# Reading the interface between a minibinder and a nucleotidyltransferase domain

The target is a nucleotidyltransferase domain-containing protein from Methanomicrobiales: MTDSALSRIIDVVVRTLDPDTIILFGSRARGDAREDSDFDICVLKDGITKRRPLARKLYRALYGVGAPVELIVETPGVFVKNKDNPHLIYRDIARYGKVVYEKPHTG

The starting design is an 81-residue minibinder: NDLVEDIHIYIRYLARDYLSSYNSAELKKLYKYFMYNDPEKKSNKEMIKELKKNLEQAKKAGMPKEIIELIEALIKALESQ

Predicted complex (target, then binder):
Amino acid sequence: MTDSALSRIIDVVVRTLDPDTIILFGSRARGDAREDSDFDICVLKDGITKRRPLARKLYRALYGVGAPVELIVETPGVFVKNKDNPHLIYRDIARYGKVVYEKPHTG
Amino acid sequence: NDLVEDIHIYIRYLARDYLSSYNSAELKKLYKYFMYNDPEKKSNKEMIKELKKNLEQAKKAGMPKEIIELIEALIKALESQ
């Protein structure tokens, strides 16, 4: 899969949620993806109280982007708290994921 | 933070990942269960009953230890709520 699909996904997510961080994980981050593999995308944004409505908003915004996407939406605090827990996906994301977007700091 | 949802997501992710290189009718059934059964749309008691059945079948099928351990963790998380 080309970097242009990933760039389109990042652009949609940024415009929709203004996230703090986007992390690509799964087979595409590991380098063993097939052309039809999902893009596994972890979206970190501070201040989230309910993840499911935000994930649904993102899935709607990603309609027609031209690639299958699987989303995890969470806060940076929960991610950091759980990044070493072997029973949670956050450890896999922390170990093997690649940060593909970080929100710029502004003064 | 929803521990139940996070474990549910991880089982689905691992099942999908294992299916890319390990063809198992039992693993496909497990993947379909986690794809189509929403933890927010069932009582904890209903979910625990179903997951105990899934766990028994996963052990009989010799599924990867990671998947078995995660199903056990999910049952424990539901029992603690």

The target's site offers positive charge at Arg51, Arg52 and Arg30, negative charge at Asp38 and Asp40, and packing surfaces at Phe25, Gly26 and the stretch from His87 to Tyr90. The binder meets it mainly with helix 1, joined by helix 4 and the loop holding its own residues 38 and 40.

All structures and binding changes here are computed, not measured, and reflect how a prediction model rates each interface. Every substitution is made in the binder, starting from the current lead, meaning the best design so far.

## The surface facing target His87 and the scaffold behind it

Q: Does Ile7Phe give better predicted affinity than the starting design has?

A: No, predicted affinity is poorer. Binder Ile7, in helix 1, only grazes target His87 and Leu88. With phenylalanine there, the binder can no longer be placed reliably. The larger, rigid ring may not fit at this edge of the interface, and the starting design remains the lead.

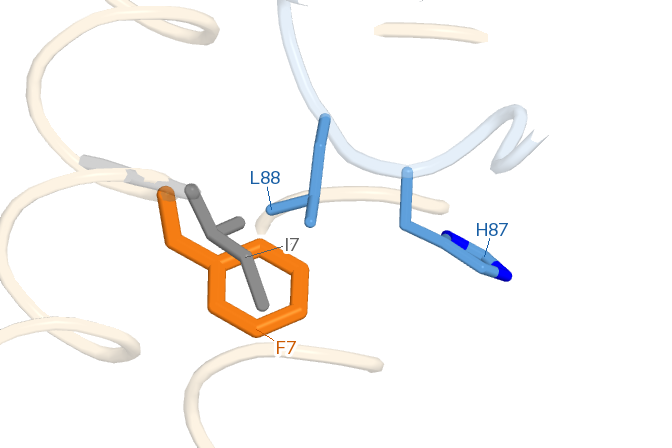
Ile7Phe is shown with the old side chain in gray, the new one in orange, and target His87 and Leu88 in blue. Here and below, any dashes link polar atoms that lie close in one sampled model; only those that persist from model to model count as bonds in the text.

Q: Is the Leu70Ala design predicted to be the better binder?

A: Yes, it is predicted better. Binder Leu70, in helix 4, rests against target His87, whereas alanine hardly reaches it. Less bulk may let the surrounding surfaces settle together more comfortably, so more contact at one position is not always an advantage. Leu70Ala is carried forward.

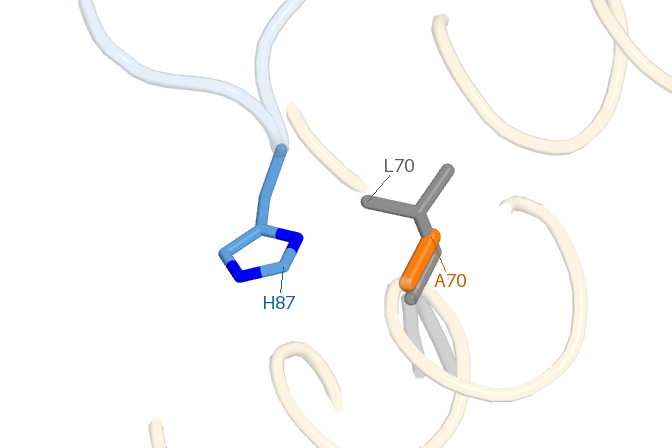
Leu70Ala is shown beside target His87.

Q: Would you expect the Ala25Pro version to bind better than the current lead?

A: No, they are modelled as on par. Binder position 25, in helix 2, has no lasting contact with the target as either residue. Proline often disrupts helices, but this spot appears to tolerate it. Ala25 stays.

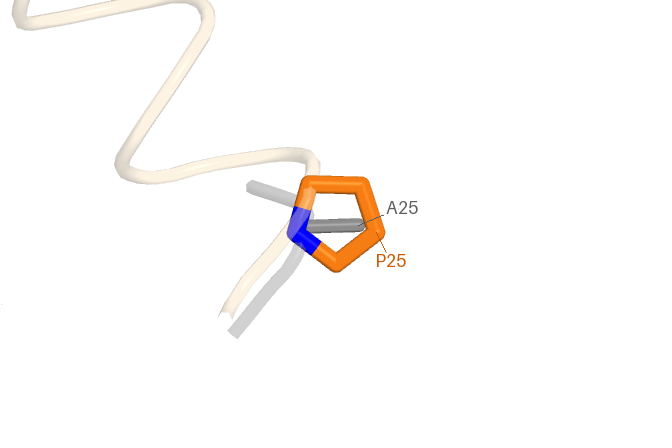
Ala25Pro is shown with no target residue near enough to draw.

Q: Does Ile11Leu improve predicted affinity over the current lead?

A: No, predicted affinity is poorer. Neither side chain at this helix 1 position steadily touches the target. Elsewhere, binder Asp2 loses a salt bridge to target Arg51, along with its proximity to the like-charged target Glu74. Moving the side chain's branch point may alter packing within the binder, but the contacts do not establish a cause. Ile11 stays.

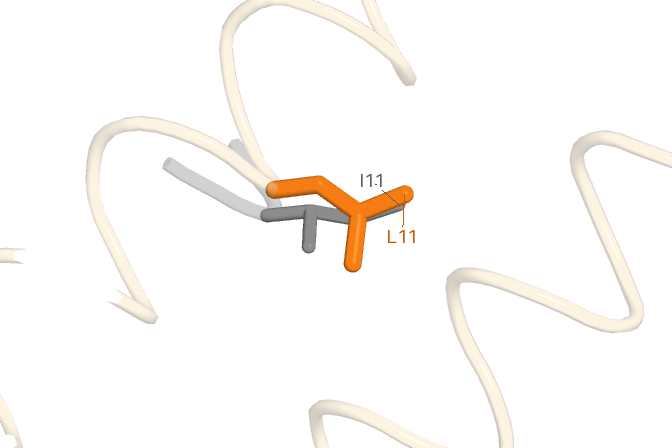
Ile11Leu is shown without any target residue in drawing range.

## Around target Arg51 and Arg52

Q: Is Asp6Ala predicted to make a better binder?

A: No, it is predicted far worse. Binder Asp6, in helix 1, forms a salt bridge with target Arg51 and both hydrogen-bonds to and lies against target Tyr90. Alanine has no carboxylate for these polar interactions, and no dependable binding arrangement emerges. They appear to outweigh any repulsion between Asp6 and nearby target Glu74. Asp6 is retained.

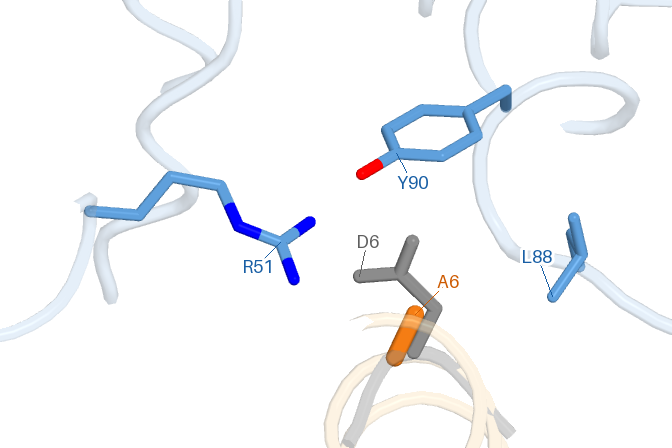
Asp6Ala is shown with target Arg51, Leu88 and Tyr90.

Q: Should the Glu40Lys version be expected to outperform the current lead?

A: Yes, it is the better binder in the model. Binder Glu40, in a loop, lies against target Arg52 and forms a salt bridge with it. Lysine keeps the packing but gives up the bridge. Binder Asp2 also loses its bridge to target Arg51 and its closeness to the acidic target Glu74. Relief of that repulsion might help, but the contacts do not readily explain the gain. Glu40Lys joins Leu70Ala in the lead.

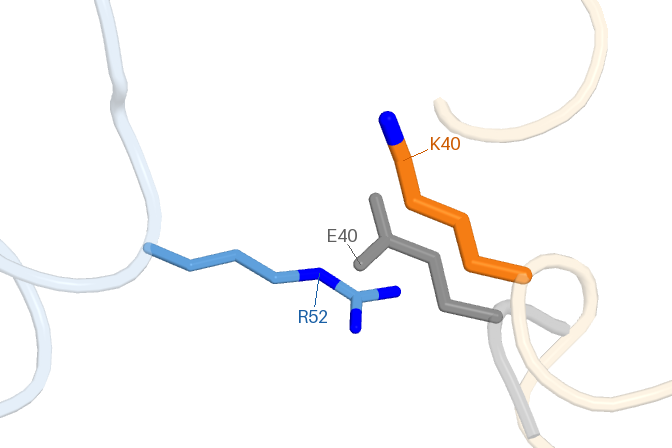
Glu40Lys is shown beside target Arg52.

## Helix 2 and the rim near target Arg34

Q: Does Met35Leu give better computed affinity than the current lead has?

A: Yes, computed affinity is better. Binder position 35 lies in helix 2, and neither residue makes persistent contact with the target. Leucine is less flexible than methionine and may steady the binder's fold, though the contacts offer no evidence for this. Met35Leu is carried forward.

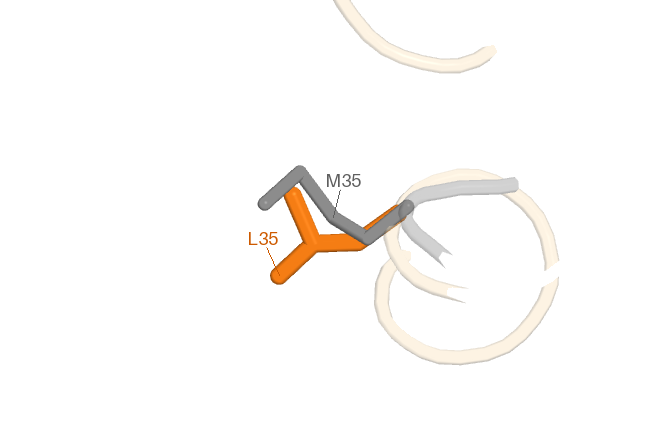
Met35Leu is shown with no target residue close enough to include.

Q: Is the Ser20Ala design predicted to bind better?

A: No, it is predicted comparable. Binder Ser20, in helix 1, just brushes target Arg34, while the alanine design makes a backbone hydrogen bond to it. The serine hydroxyl seems dispensable, and the new bond brings no evident benefit on its own. The lead keeps Ser20.

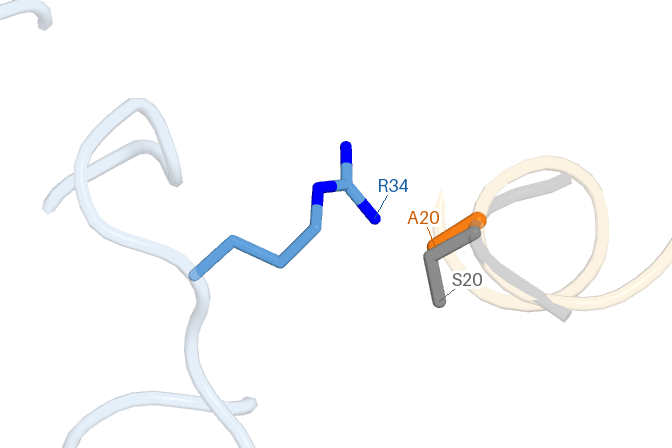
Ser20Ala is shown beside target Arg34.

## The acidic end of helix 1 and the face of helix 4

Q: Would you expect Asp2Glu + Glu5Thr + Asp6Gln + Glu69Leu to bind better than the current lead?

A: No, it is modelled as a far poorer binder. In the lead, binder Glu5 in helix 1 pairs with target Arg51 and Arg52, and Asp6 engages target Arg51 and Tyr90. Binder Asp2, in the opening loop, only skims target Arg51, as Glu69 in helix 4 does target His87. The new design has no reliable placement and is dropped. Lost negative charge opposite the arginines is a plausible cause, but no substitution is isolated.

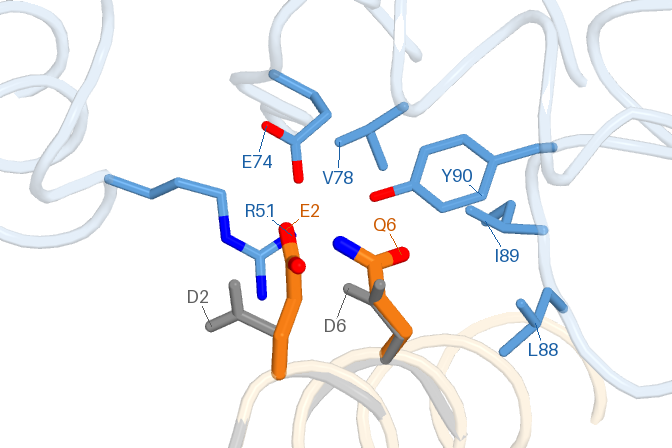
Asp6Gln and Asp2Glu are laid onto the earlier design's pose, with target residues including Arg51, Glu74 and Tyr90.

Q: Does Asp6Ile raise predicted affinity above that of the current lead?

A: No, predicted affinity is far poorer. Isoleucine offers more packing surface than alanine, but it cannot replace the salt bridge to target Arg51 or the hydrogen bond to target Tyr90. The binder's position again becomes uncertain, suggesting that nonpolar bulk is no substitute for this carboxylate. Asp6 stays.

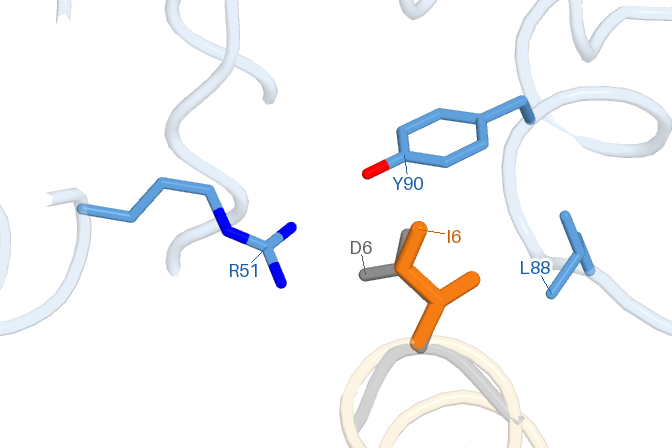
Asp6Ile is laid onto the earlier design's pose near target Arg51, Leu88 and Tyr90.

Q: Is Ala70Gln predicted to give the better binder?

A: No, it is predicted far worse. Binder Ala70 lightly touches target His87. With glutamine, the binder sits differently on the target, and the new residue hydrogen-bonds to target Arg56. Since alanine fares better than both leucine and glutamine, this helix 4 position seems to suit a small side chain. Ala70 stays.

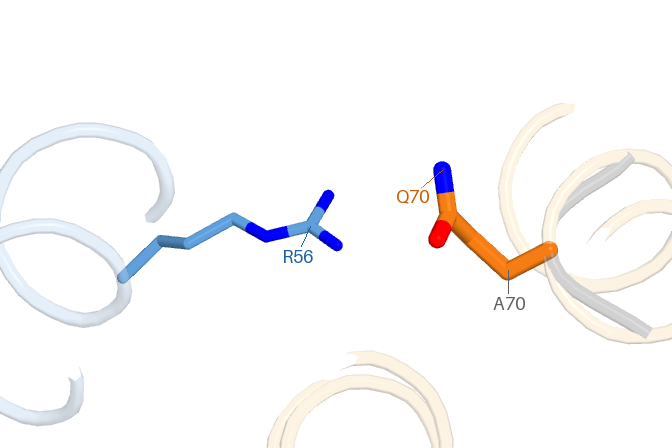
Ala70Gln is shown with target Arg56, with the old binder laid onto the new pose.

## The Arg34 rim and the supporting helices

Q: Is the Ser20Ala + Leu30Ile + Met63Leu + Leu74Tyr version expected to surpass the current lead?

A: Yes, it is the better binder by prediction. Binder Ala20 again replaces a glancing contact with a backbone hydrogen bond to target Arg34. Binder positions 30 (helix 2), 63 (a loop) and 74 (helix 4) have no sustained target contact before or after. Because Ser20Ala alone makes little difference, the gain probably involves at least one of the others, perhaps through the binder's own packing. All four are carried forward.

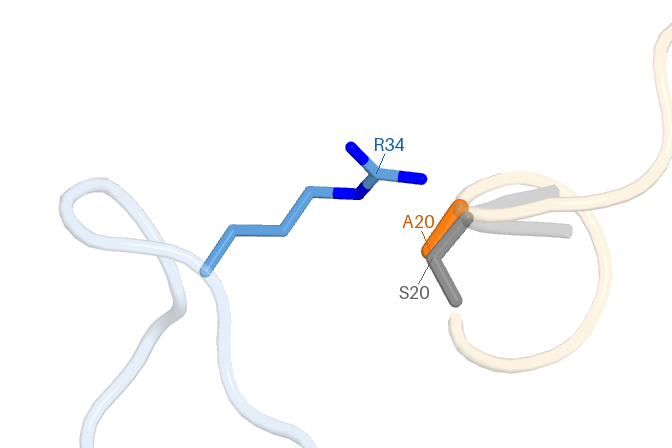
Ser20Ala, from the combined design, is shown beside target Arg34.

## Charged residues opposite the target's arginines

Q: Does Asp2Phe give better modelled affinity than the current lead has?

A: No, modelled affinity is far poorer. Binder Asp2 makes only marginal contact with target Arg51, yet phenylalanine leaves the complex poorly defined. So light a contact does not explain so large a loss, although an aromatic ring may be ill suited to these charged surroundings. Asp2 stays.

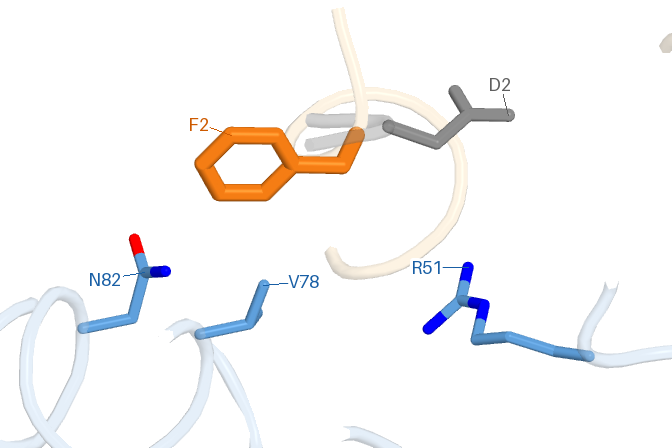
Asp2Phe is laid onto the earlier design's pose near target Arg51, Val78 and Asn82.

Q: Is Asp2Trp + Asp6Ile + Ser21Trp + Asp38Trp predicted to be the better binder?

A: No, it is predicted far worse. The design removes binder Asp2 and Asp6 from beside target Arg51, and binder Asp38 from its salt bridge with target Arg52. It also adds bulk at helix 1 position 21, where serine has no regular target contact. No trustworthy placement results. Asp6Ile is very damaging alone in an earlier lead, so the effect of the tryptophans cannot be judged. The lead is unchanged.

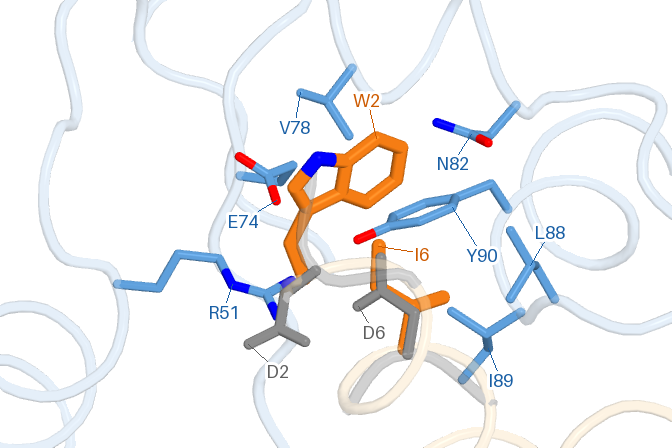
Asp6Ile and Asp2Trp are laid onto the earlier design's pose, with target residues including Arg51, Val78 and Tyr90.

Q: Would you expect Glu5Asn + Asp6Glu + Asp17Glu + Glu69His to bind better than the current lead?

A: No, it is computed to be a far poorer binder. Glu5Asn removes the charge paired with target Arg51 and Arg52. Asp6Glu and Asp17Glu, also in helix 1, lengthen the acids that pair with target Arg51 and Arg30 respectively, while Glu69His alters a faint contact with target His87. The model cannot settle on a binding arrangement. Lost charge or altered reach could be responsible, but the effects are not separable, and none of these substitutions is kept.

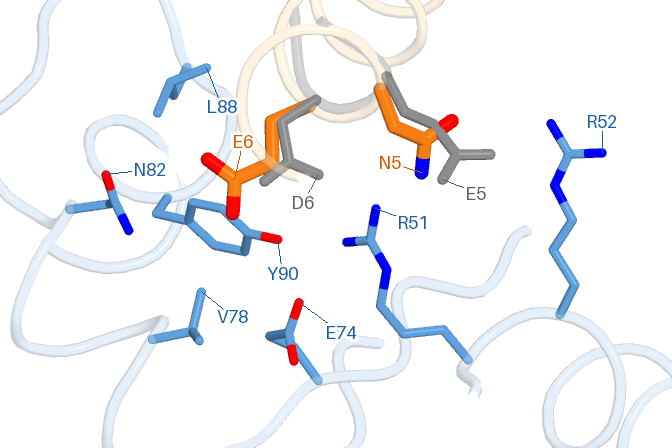
Asp6Glu and Glu5Asn are laid onto the earlier design's pose, with target residues including Arg51, Arg52 and Tyr90.

Q: Does Ile11Leu + Ser21Gln + Lys40Arg + Tyr74Gln improve predicted affinity?

A: No, predicted affinity is far poorer. Binder Arg40, like the lysine it replaces, lies against target Arg52 despite their shared charge. Binder positions 11, 21 and 74 still lack steady target contacts, and binder Asp2 regains its salt bridge to target Arg51. The contacts therefore do not explain the drop. Ile11Leu, unfavorable alone in an earlier lead, may contribute. The current lead stands.

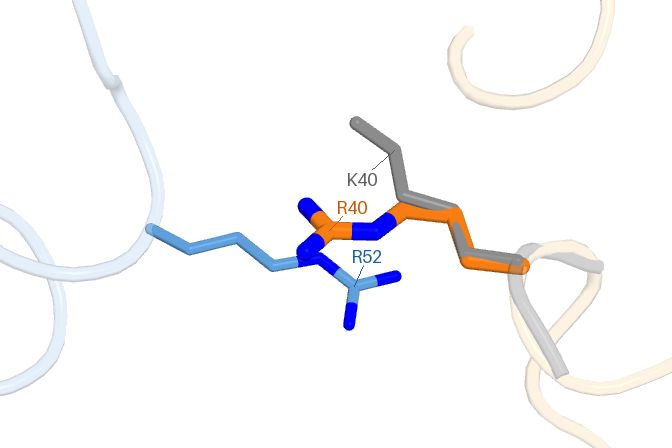
Lys40Arg is shown beside target Arg52.

Q: Is the Asp17Arg design predicted to bind better than the current lead?

A: No, it is predicted comparable. Binder Asp17 forms a salt bridge with target Arg30. Arginine instead puts a positive charge near Arg30 but finds a new partner in target Asp92. The new bridge may offset what is lost, which illustrates how a patch of mixed charge can accommodate a reversal. The lead keeps Asp17.

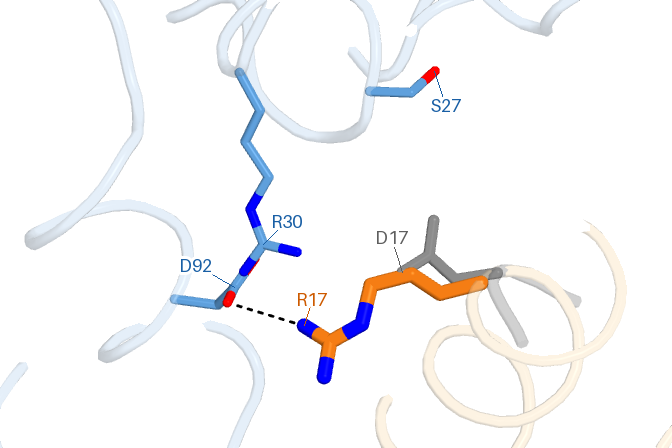
Asp17Arg is shown with target Ser27, Arg30 and Asp92.

Q: Should the Asp38His version be expected to bind better than the current lead?

A: No, it is a far poorer binder in the model. Binder Asp38 forms a salt bridge from its loop to target Arg52, whereas histidine, usually uncharged, scarcely meets that arginine. Binder Arg12 gains a bridge to target Glu70, apparently without making up the loss. The acid at binder position 38 seems important, and it is retained.

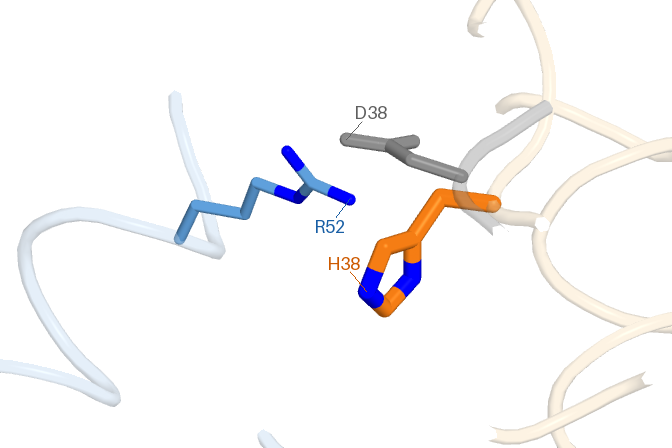
Asp38His is shown beside target Arg52.

## The whole interface

The best design combines Ser20Ala + Leu30Ile + Met35Leu + Glu40Lys + Met63Leu + Leu70Ala + Leu74Tyr. It is predicted to bind far better than the starting design, and its interface is modelled with confidence.

Its sequence is: NDLVEDIHIYIRYLARDYLASYNSAELKKIYKYFLYNDPKKKSNKEMIKELKKNLEQAKKAGLPKEIIEAIEAYIKALESQ

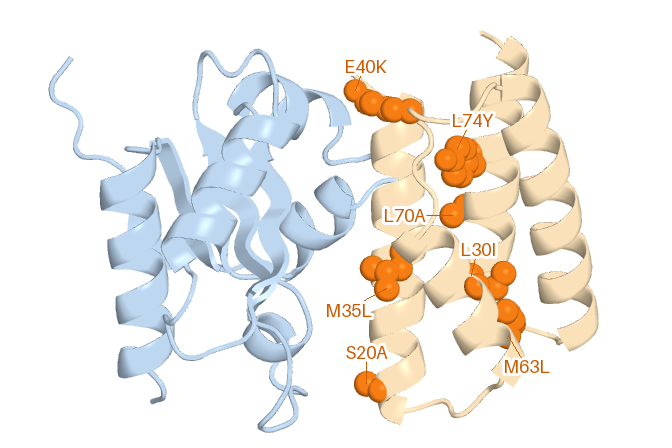
The final complex is shown with the target in pale blue, the binder in pale orange, and side chains that differ from the start as orange spheres.

## What this target wants from a binder

The predictions favor well-placed acids opposite target Arg51 and Arg52. Single substitutions support binder Asp6, which also engages target Tyr90, and binder Asp38. Binder Glu5 bridges both arginines, though it is changed only in combinations. More acid is not always preferred, since lysine outperforms glutamate at binder position 40.

Helix 1 carries most of the remaining modelled interface. Its Leu3 rests on target Leu88, and its Tyr10 on target His87, Leu88 and Ile89. Binder Tyr13 covers target Phe25, Gly26 and Ile89 while hydrogen-bonding to target Arg30 and Asp92, and binder Arg16 pairs with target Asp38 and Asp40. These positions are never varied, so their value is inferred from contacts alone. Binder position 17 accepts either aspartate or arginine.

Beside target His87, the predictions favor a small residue at binder position 70, with binder Ala73 supplying packing. They also reward some changes away from the interface, notably Met35Leu. They disfavor nonpolar replacements for Asp6, phenylalanine at binder positions 2 and 7, leucine at 11, histidine at 38, and leucine or glutamine at 70.